# Substitutions in a nanobody against a molybdopterin synthase subunit

The target is the sulfur carrier subunit of molybdopterin synthase from an Alphaproteobacteria bacterium, a small protein involved in making the molybdenum cofactor. The site spans a face of its beta sheet, the neighbouring loops and the edge of a short helix.

Target sequence: MNIHYFAWMREQIGKSVETESPPAHIDNIDDLLDWLTNLSPAHAEALADRTIIGVAVNKEFVEPGAKLEDGDEVALFPPITGG

Starting nanobody: QVQLVESGGGLVQAGGSLRLSCAASGRTSSIKAIGWFRQAPGKEREIVGAILFSPDRPYYADSVRGRVTISRDYAQNTVYLQMNSLKPEDTAVYYCAALLEIDYDADDFAADFAYWGQGTQVTVSS

A model of the two together, with the target as the first chain:
């Protein structure tokens, strides 16, 4: 799957997109975020406060518990960029 | 196509409250989010908050944190911005904007807002 980062998340992580193949048990947004958090200190810091992070899957907004599939296009973005 | 009309602006004393309305018409079922923006004289336009649809999830800028609430009336296709404890620095033209498509190539989420109202003036006197 491809993970797209926006705004300050791009700067903090150092990428606008990354291609990842999480383990098969990572099949929802909450588990994906936990997994991404453990990839590096930069990921952990960028993903530390999920209340300020929006999530889209295949260009639709979703709940954190939404089901993920191989090949999904996930976007992680701060709807609010100031502050 | 979508049309947005803001209302509810006006003159208010510091510490007061206002509720702004964003009435949407047209192809409203295509709207994925409504954002509230403001622009003070001589400043760049800034986002105040947004509500993502399906599911409805609001987000707020730090500058207004704890003082604003965004809510939605499904029957009237209207999004509200409730502002409390208003300060003179909240003086600005307030705009609502609609997001219909998410562009993964954009630099920032706010750049995806394509349809804009004409704005409503909020003036907070000291």
């Amino acid at each position: 799957m491809n993970i797209h980062y926006f705004a300050w998340m791009r700067e903090q992580i150092g990428k606008s997109v990354e291609t990842e193949s999480p383990p098969a048990h990572i099949d929802n947004i909450d588990d994906l975020l936990d997994w991404l958090t453990n990839l590096s200190p930069a990921h952990a810091e960028a993903l530390a406060d999920r209340t300020i992070i929006g999530v889209a899957v295949n260009k639709e907004f979703v709940e954190p518990g939404a089901k993920l599939e191989d090949g999904d296009e996930v976007a992680l973005f701060p709807p609010i960029t100031g502050g | 196509q979508v049309q947005l009309v803001e209302s509810g602006g006006g003159l208010v004393q510091a510490g007061g409250s206002l509720r702004l309305s964003c009435a949407a018409s047209g192809r409203t079922s295509s709207i994925k989010a409504i954002g509230w923006f403001r622009q003070a004289p001589g400043k760049e336009r800034e986002i105040v908050g947004a509500i993502l649809f399906s599911p409805d999830r609001p987000y707020y800028a730090d500058s207004v944190r704890g003082r604003v609430t965004i809510s939605r009336d499904y029957a009237q296709n209207t999004v509200y911005l409730q502002m409390n404890s208003l300060k003179p620095e909240d003086t600005a033209v307030y705009y609502c904007a609609a997001l219909l498509e998410i562009d993964y190539d954009a630099d920032d989420f706010a750049a995806d807002f394509a349809y804009w109202g004409q704005g409503t003036q909020v003036t907070v006197s000291s």

Residues are numbered sequentially along each chain, not by an antibody scheme. All structures and effects on binding described here come from computation rather than experiment. Each round modifies the current lead, the best design so far, and is compared with it.

## Around the target's F61

Round 1 combines L52→I in CDR2 with L99→I in CDR3, and predicted affinity decreases. Both leucines rest against the target's F61, and L52 also reaches its F77. The variant cannot be placed reliably. Isoleucine branches closer to the backbone and may fit these rings less well, though either change could be responsible.

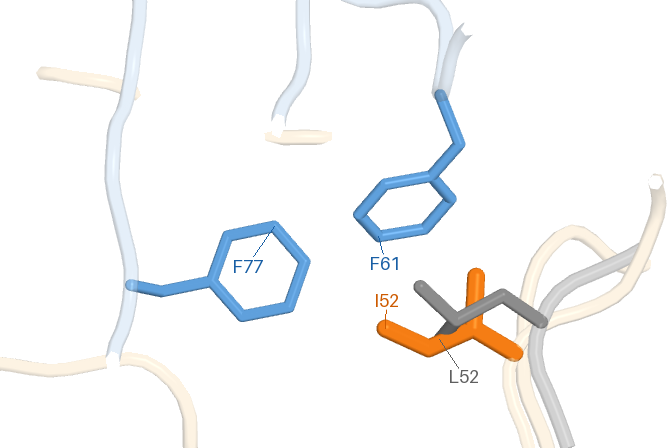
L52→I beside the target's F61 and F77, with the old side chain gray, the new one orange and target residues blue. In every panel, a dashed line is a polar contact in that particular model; a bond that most other predictions lack is treated as absent in the text.

With K32→V in CDR1 and F109→I in CDR3, round 2 comes out far behind in the prediction. K32 forms a salt bridge with the target's E60 and touches its F61, while F109 lies against the target's F61, F77 and P79. The variant, whose binding mode is uncertain, gives up both a charge pair and an aromatic ring.

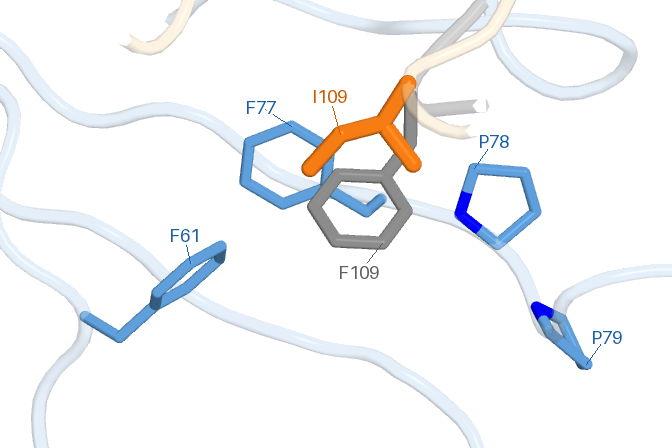
F109→I with the target's F61, F77, P78 and P79.

Round 3 makes L52→N alone and underperforms badly in silico. No dependable complex emerges. Asparagine is close to leucine in size, so the likely problem is a polar amide sitting against the target's two phenylalanines.

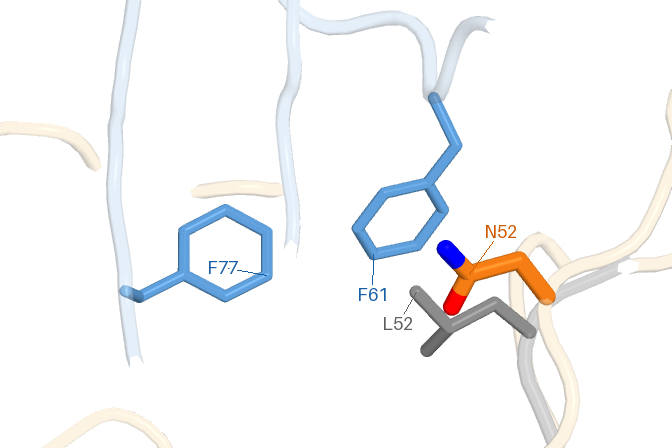
L52→N next to the target's F61 and F77.

## CDR3 and the neighbouring loops

Round 4 pairs I102→V with D107→Y, both in CDR3, and predicted affinity increases. V102 keeps the target's K59 and F61 but loses its E60. Y107 trades a salt bridge with the target's R10 for packing against A7 and R10 and hydrogen bonds to E11 and the A7 backbone, retaining the main-chain bond to A7. The binder's F109 slips off the target's P79. Tyrosine's broader contact plausibly helps, although it is not tested alone. Both substitutions enter the lead.

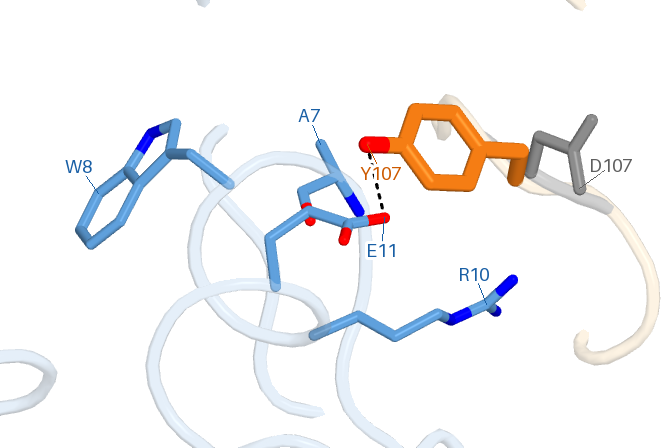
D107→Y among the target's A7, W8, R10 and E11.

In round 5, P55→G in CDR2 and Y104→D in CDR3 cause a large decrease in predicted affinity. P55 touches the target's V62 and E63. Y104 covers the target's H4, K59, E73 and A75 and hydrogen-bonds to the backbone there. The new complex is too uncertain to read, but glycine removes packing surface, and aspartate may be repelled by the target's E73.

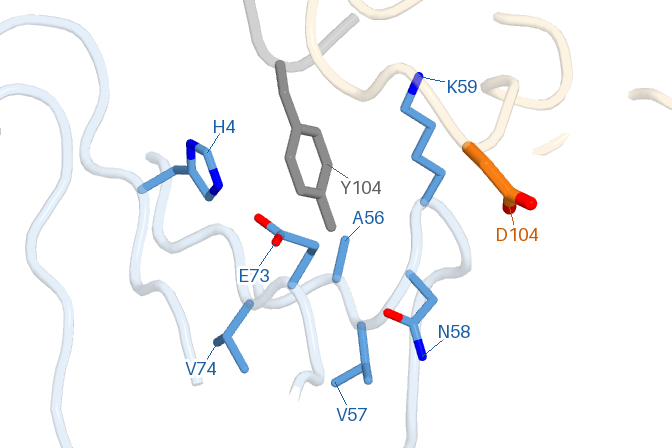
Y104→D, laid onto the earlier design's pose, near the target's H4, K59 and E73.

A33→P in CDR1 and D103→S in CDR3 put round 6 far behind in the prediction. A33 only grazes the target's F61, and D103 its F6, yet the variant finds no convincing placement. Such light contacts do not explain the loss; a change in loop shape might.

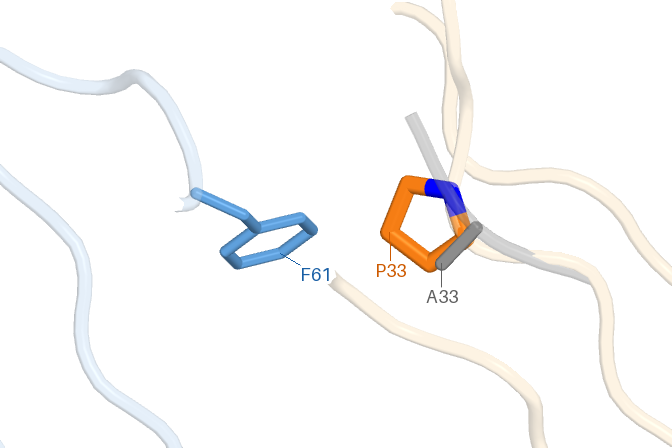
A33→P, laid onto the earlier design's pose, beside the target's F61.

## CDR2 and the sheet face

Round 7 tries P58→T in CDR2, which underperforms in silico. Neither residue contacts the target consistently. Elsewhere, the binder's R57 loses its hydrogen bond to the backbone of the target's R50, while F109 regains the target's P79. The effect appears indirect, and proline stays in the lead.

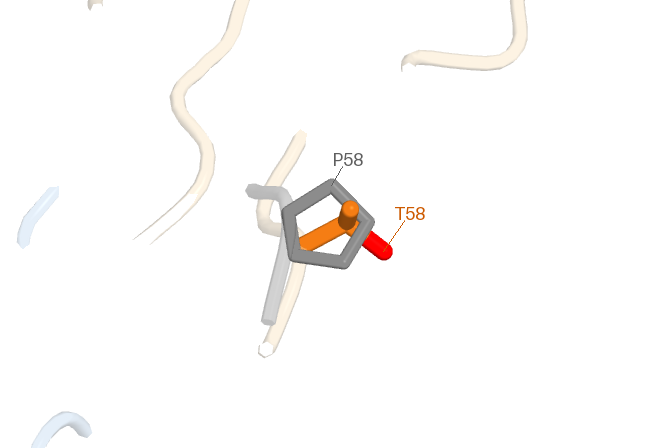
P58→T, with no target residue close enough to be drawn.

Round 8, P55→I in CDR2 with A111→S in CDR3, comes out ahead in the prediction. I55 touches the target's V62 and E63 as proline did, and position 111 stays clear of the target. The contacts shift around them. The binder's S54 gains a hydrogen bond to the target's F61 backbone, R57 switches from the target's R50 backbone to that of T51, and F109 recovers P79. The binder's L52 and Y59 lose the target's F77 and I52, respectively. Removing proline may let CDR2 resettle, though serine could also contribute. Both are carried forward.

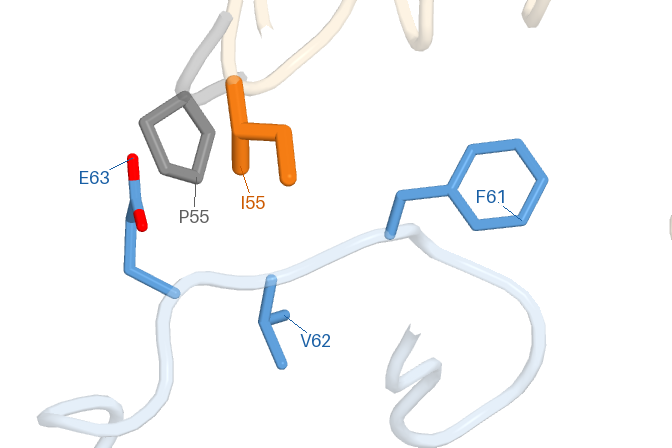
P55→I alongside the target's F61, V62 and E63.

Predicted affinity increases in round 9 with the CDR3 substitutions Y104→L and D112→M. Leucine retains the target's H4 and K59 but gives up tyrosine's backbone hydrogen bonds and its contacts with F6, E73 and A75. M112 reaches the target's F6, where aspartate had no lasting contact. That nonpolar contact may offset what position 104 loses. The pair joins the lead.

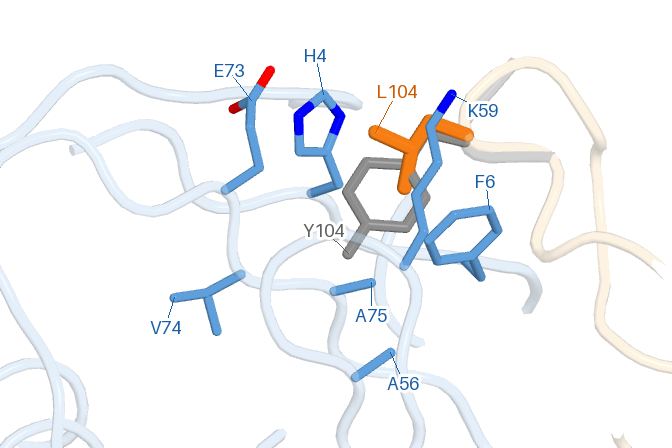
Y104→L with the target's H4, F6, K59, E73 and A75.

## The aromatic patch and its rim

Round 10 introduces L52→Y and Y107→H, and predicted affinity decreases sharply. Y52 still meets the target's F61. H107 loses the packing and main-chain bond with the target's A7, and its backbone bonds to R10 instead. The binder's Y59 and F109 also lose the target's I80 and P79, respectively. Either substitution could be unsettling the fit.

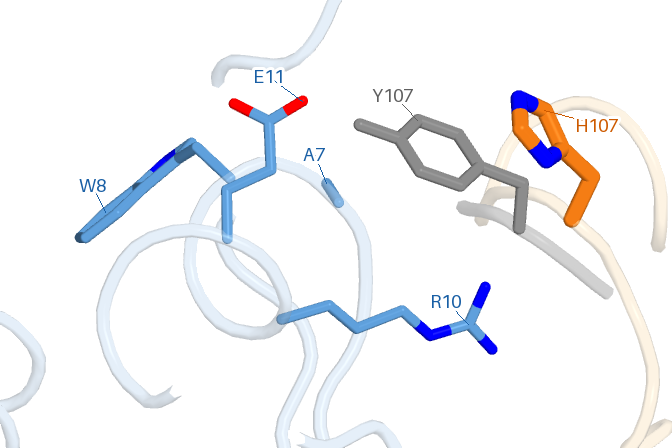
Y107→H near the target's A7, W8, R10 and E11.

Round 11, with A33→E in CDR1 and R57→H in CDR2, falls far behind in the prediction. In this comparison, A33 skims the target's F61 and R57 only brushes its T51, E63 and P64. The variant's placement is unresolved. Like the earlier proline, glutamate may suit the space beside F61 poorly, but neither is tested alone.

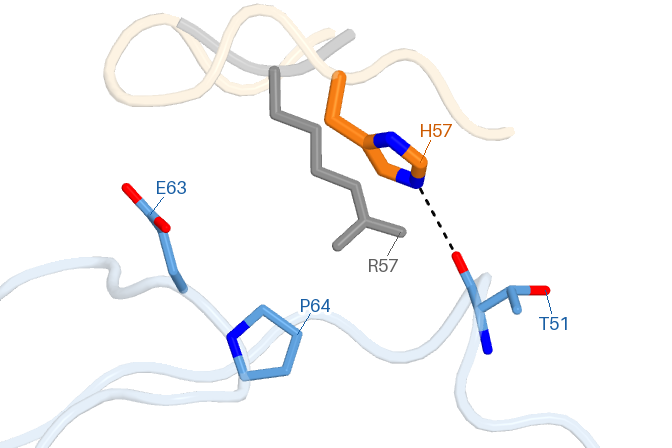
R57→H by the target's T51, E63 and P64.

L104→E and F109→H underperform heavily in silico in round 12. L104 lies against the target's H4 and K59, and F109 against its F61, F77 and P79. No reliable model shows what replaces these contacts. Both changes make nonpolar side chains polar, and one again brings an acid near the target's E73.

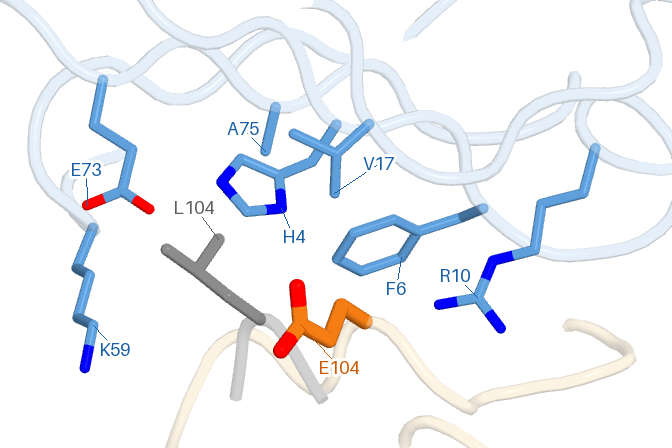
L104→E amid the target's H4, F6, K59 and E73.

For round 13, I55→L in CDR2 and D108→M in CDR3, predicted affinity decreases. L55 adds the target's F61 to V62 and E63, and the binder's Y107 picks up the target's R10. M108 merely brushes the target's F6 and A7, as aspartate did, plus G83. These contacts do not account for the decline, a reminder that touching more need not mean fitting better.

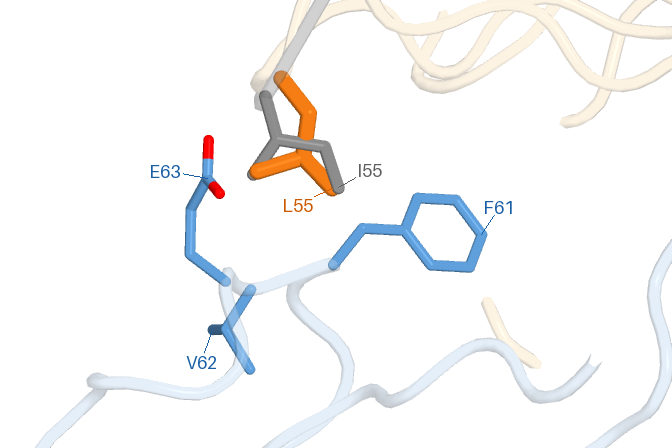
L55, from I55→L, against the target's F61, V62 and E63.

Round 14 tests L52→F by itself and comes out far behind in the prediction. Phenylalanine keeps the target's F61 and adds its G54, so no contact here is lost. The ring may simply be too bulky. Together with the other substitutions at 52, this suggests that leucine's shape matters as well as its nonpolar character.

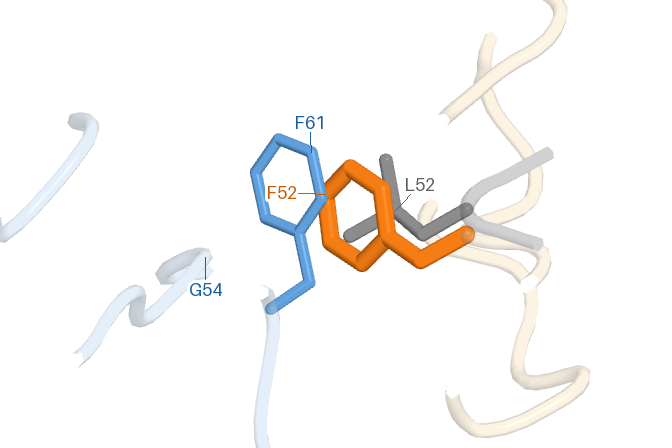
L52→F beside the target's G54 and F61.

Round 15 combines A106→K and F109→V in CDR3 and underperforms in silico. K106 preserves the backbone hydrogen bond to the target's R10, though it brings like charges close. V109 keeps the target's F77 and gains I80, but loses F61 and P79. The binder's Y59 also leaves P79, while its I47 and Y60 gain the target's T81, and L104 gains the target's F6. These additions apparently fail to compensate.

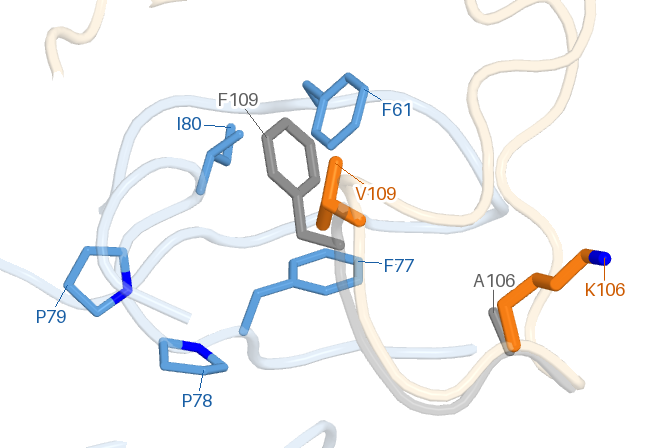
F109→V and A106→K, with the target's F61, F77, P79 and I80 drawn.

## Position 58 in CDR2

Round 16 applies P58→T to the current lead, and the variant outperforms it in silico. Position 58 still makes no consistent target contact, so the contacts offer no explanation. Round 7 gave the opposite result, but the lead has since changed at 55, 104, 111 and 112, which may alter what the loop tolerates. T58 is kept.

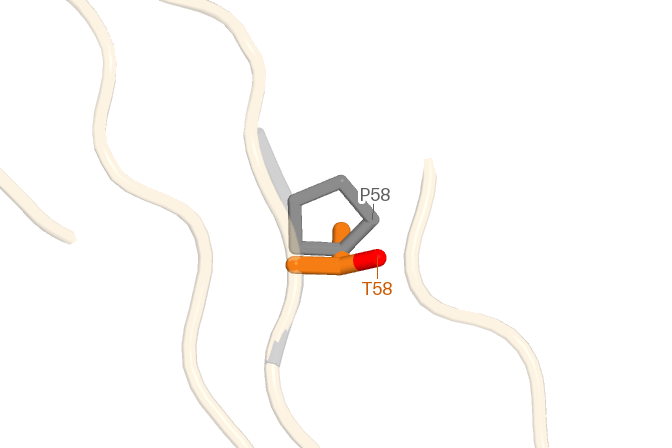
P58→T, drawn without target residues because none is near enough.

## The whole interface

The best design overall carries P55→I, P58→T, I102→V, Y104→L, D107→Y, A111→S and D112→M. It comes out far ahead of the starting nanobody in the prediction, with a confidently modelled interface.

Its sequence: QVQLVESGGGLVQAGGSLRLSCAASGRTSSIKAIGWFRQAPGKEREIVGAILFSIDRTYYADSVRGRVTISRDYAQNTVYLQMNSLKPEDTAVYYCAALLEVDLDAYDFASMFAYWGQGTQVTVSS

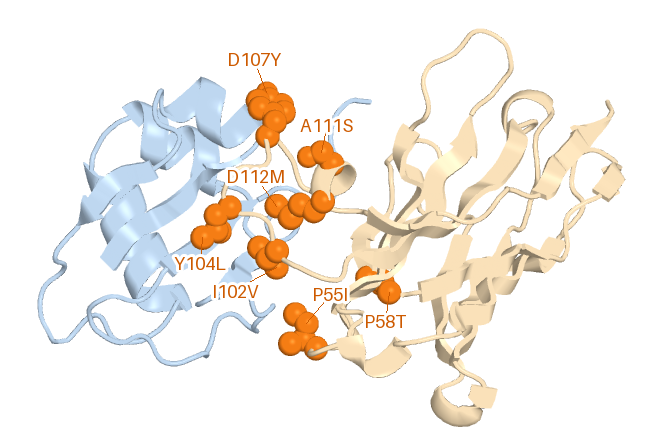
The final complex, with the target pale blue, the binder pale orange and side chains that differ from the start as orange spheres.

The predictions favor a nonpolar core over the target's F61, F77, P79 and I80, supplied by the binder's L52, L99, V102, F109, Y59 and I47. The evidence is clearest for leucine at 52, where both asparagine and phenylalanine fare much worse on their own. Phenylalanine also appears preferred at 109, although every replacement comes with a second change.

Around that core, the favored design sets Y107 against the target's A7, R10 and E11, M112 on its F6, L104 by its H4 and K59, and I55 against its V62 and E63. It keeps the salt bridge from K32 to the target's E60, along with hydrogen bonds from S54 and R57 to the target's backbone.

The predictions argue against polar or aromatic residues at 52 and, less firmly, against acids at 104, smaller or polar residues at 109, and proline or glutamate at 33. Positions that do not touch the target, such as 58, are best judged again whenever the surrounding loops change.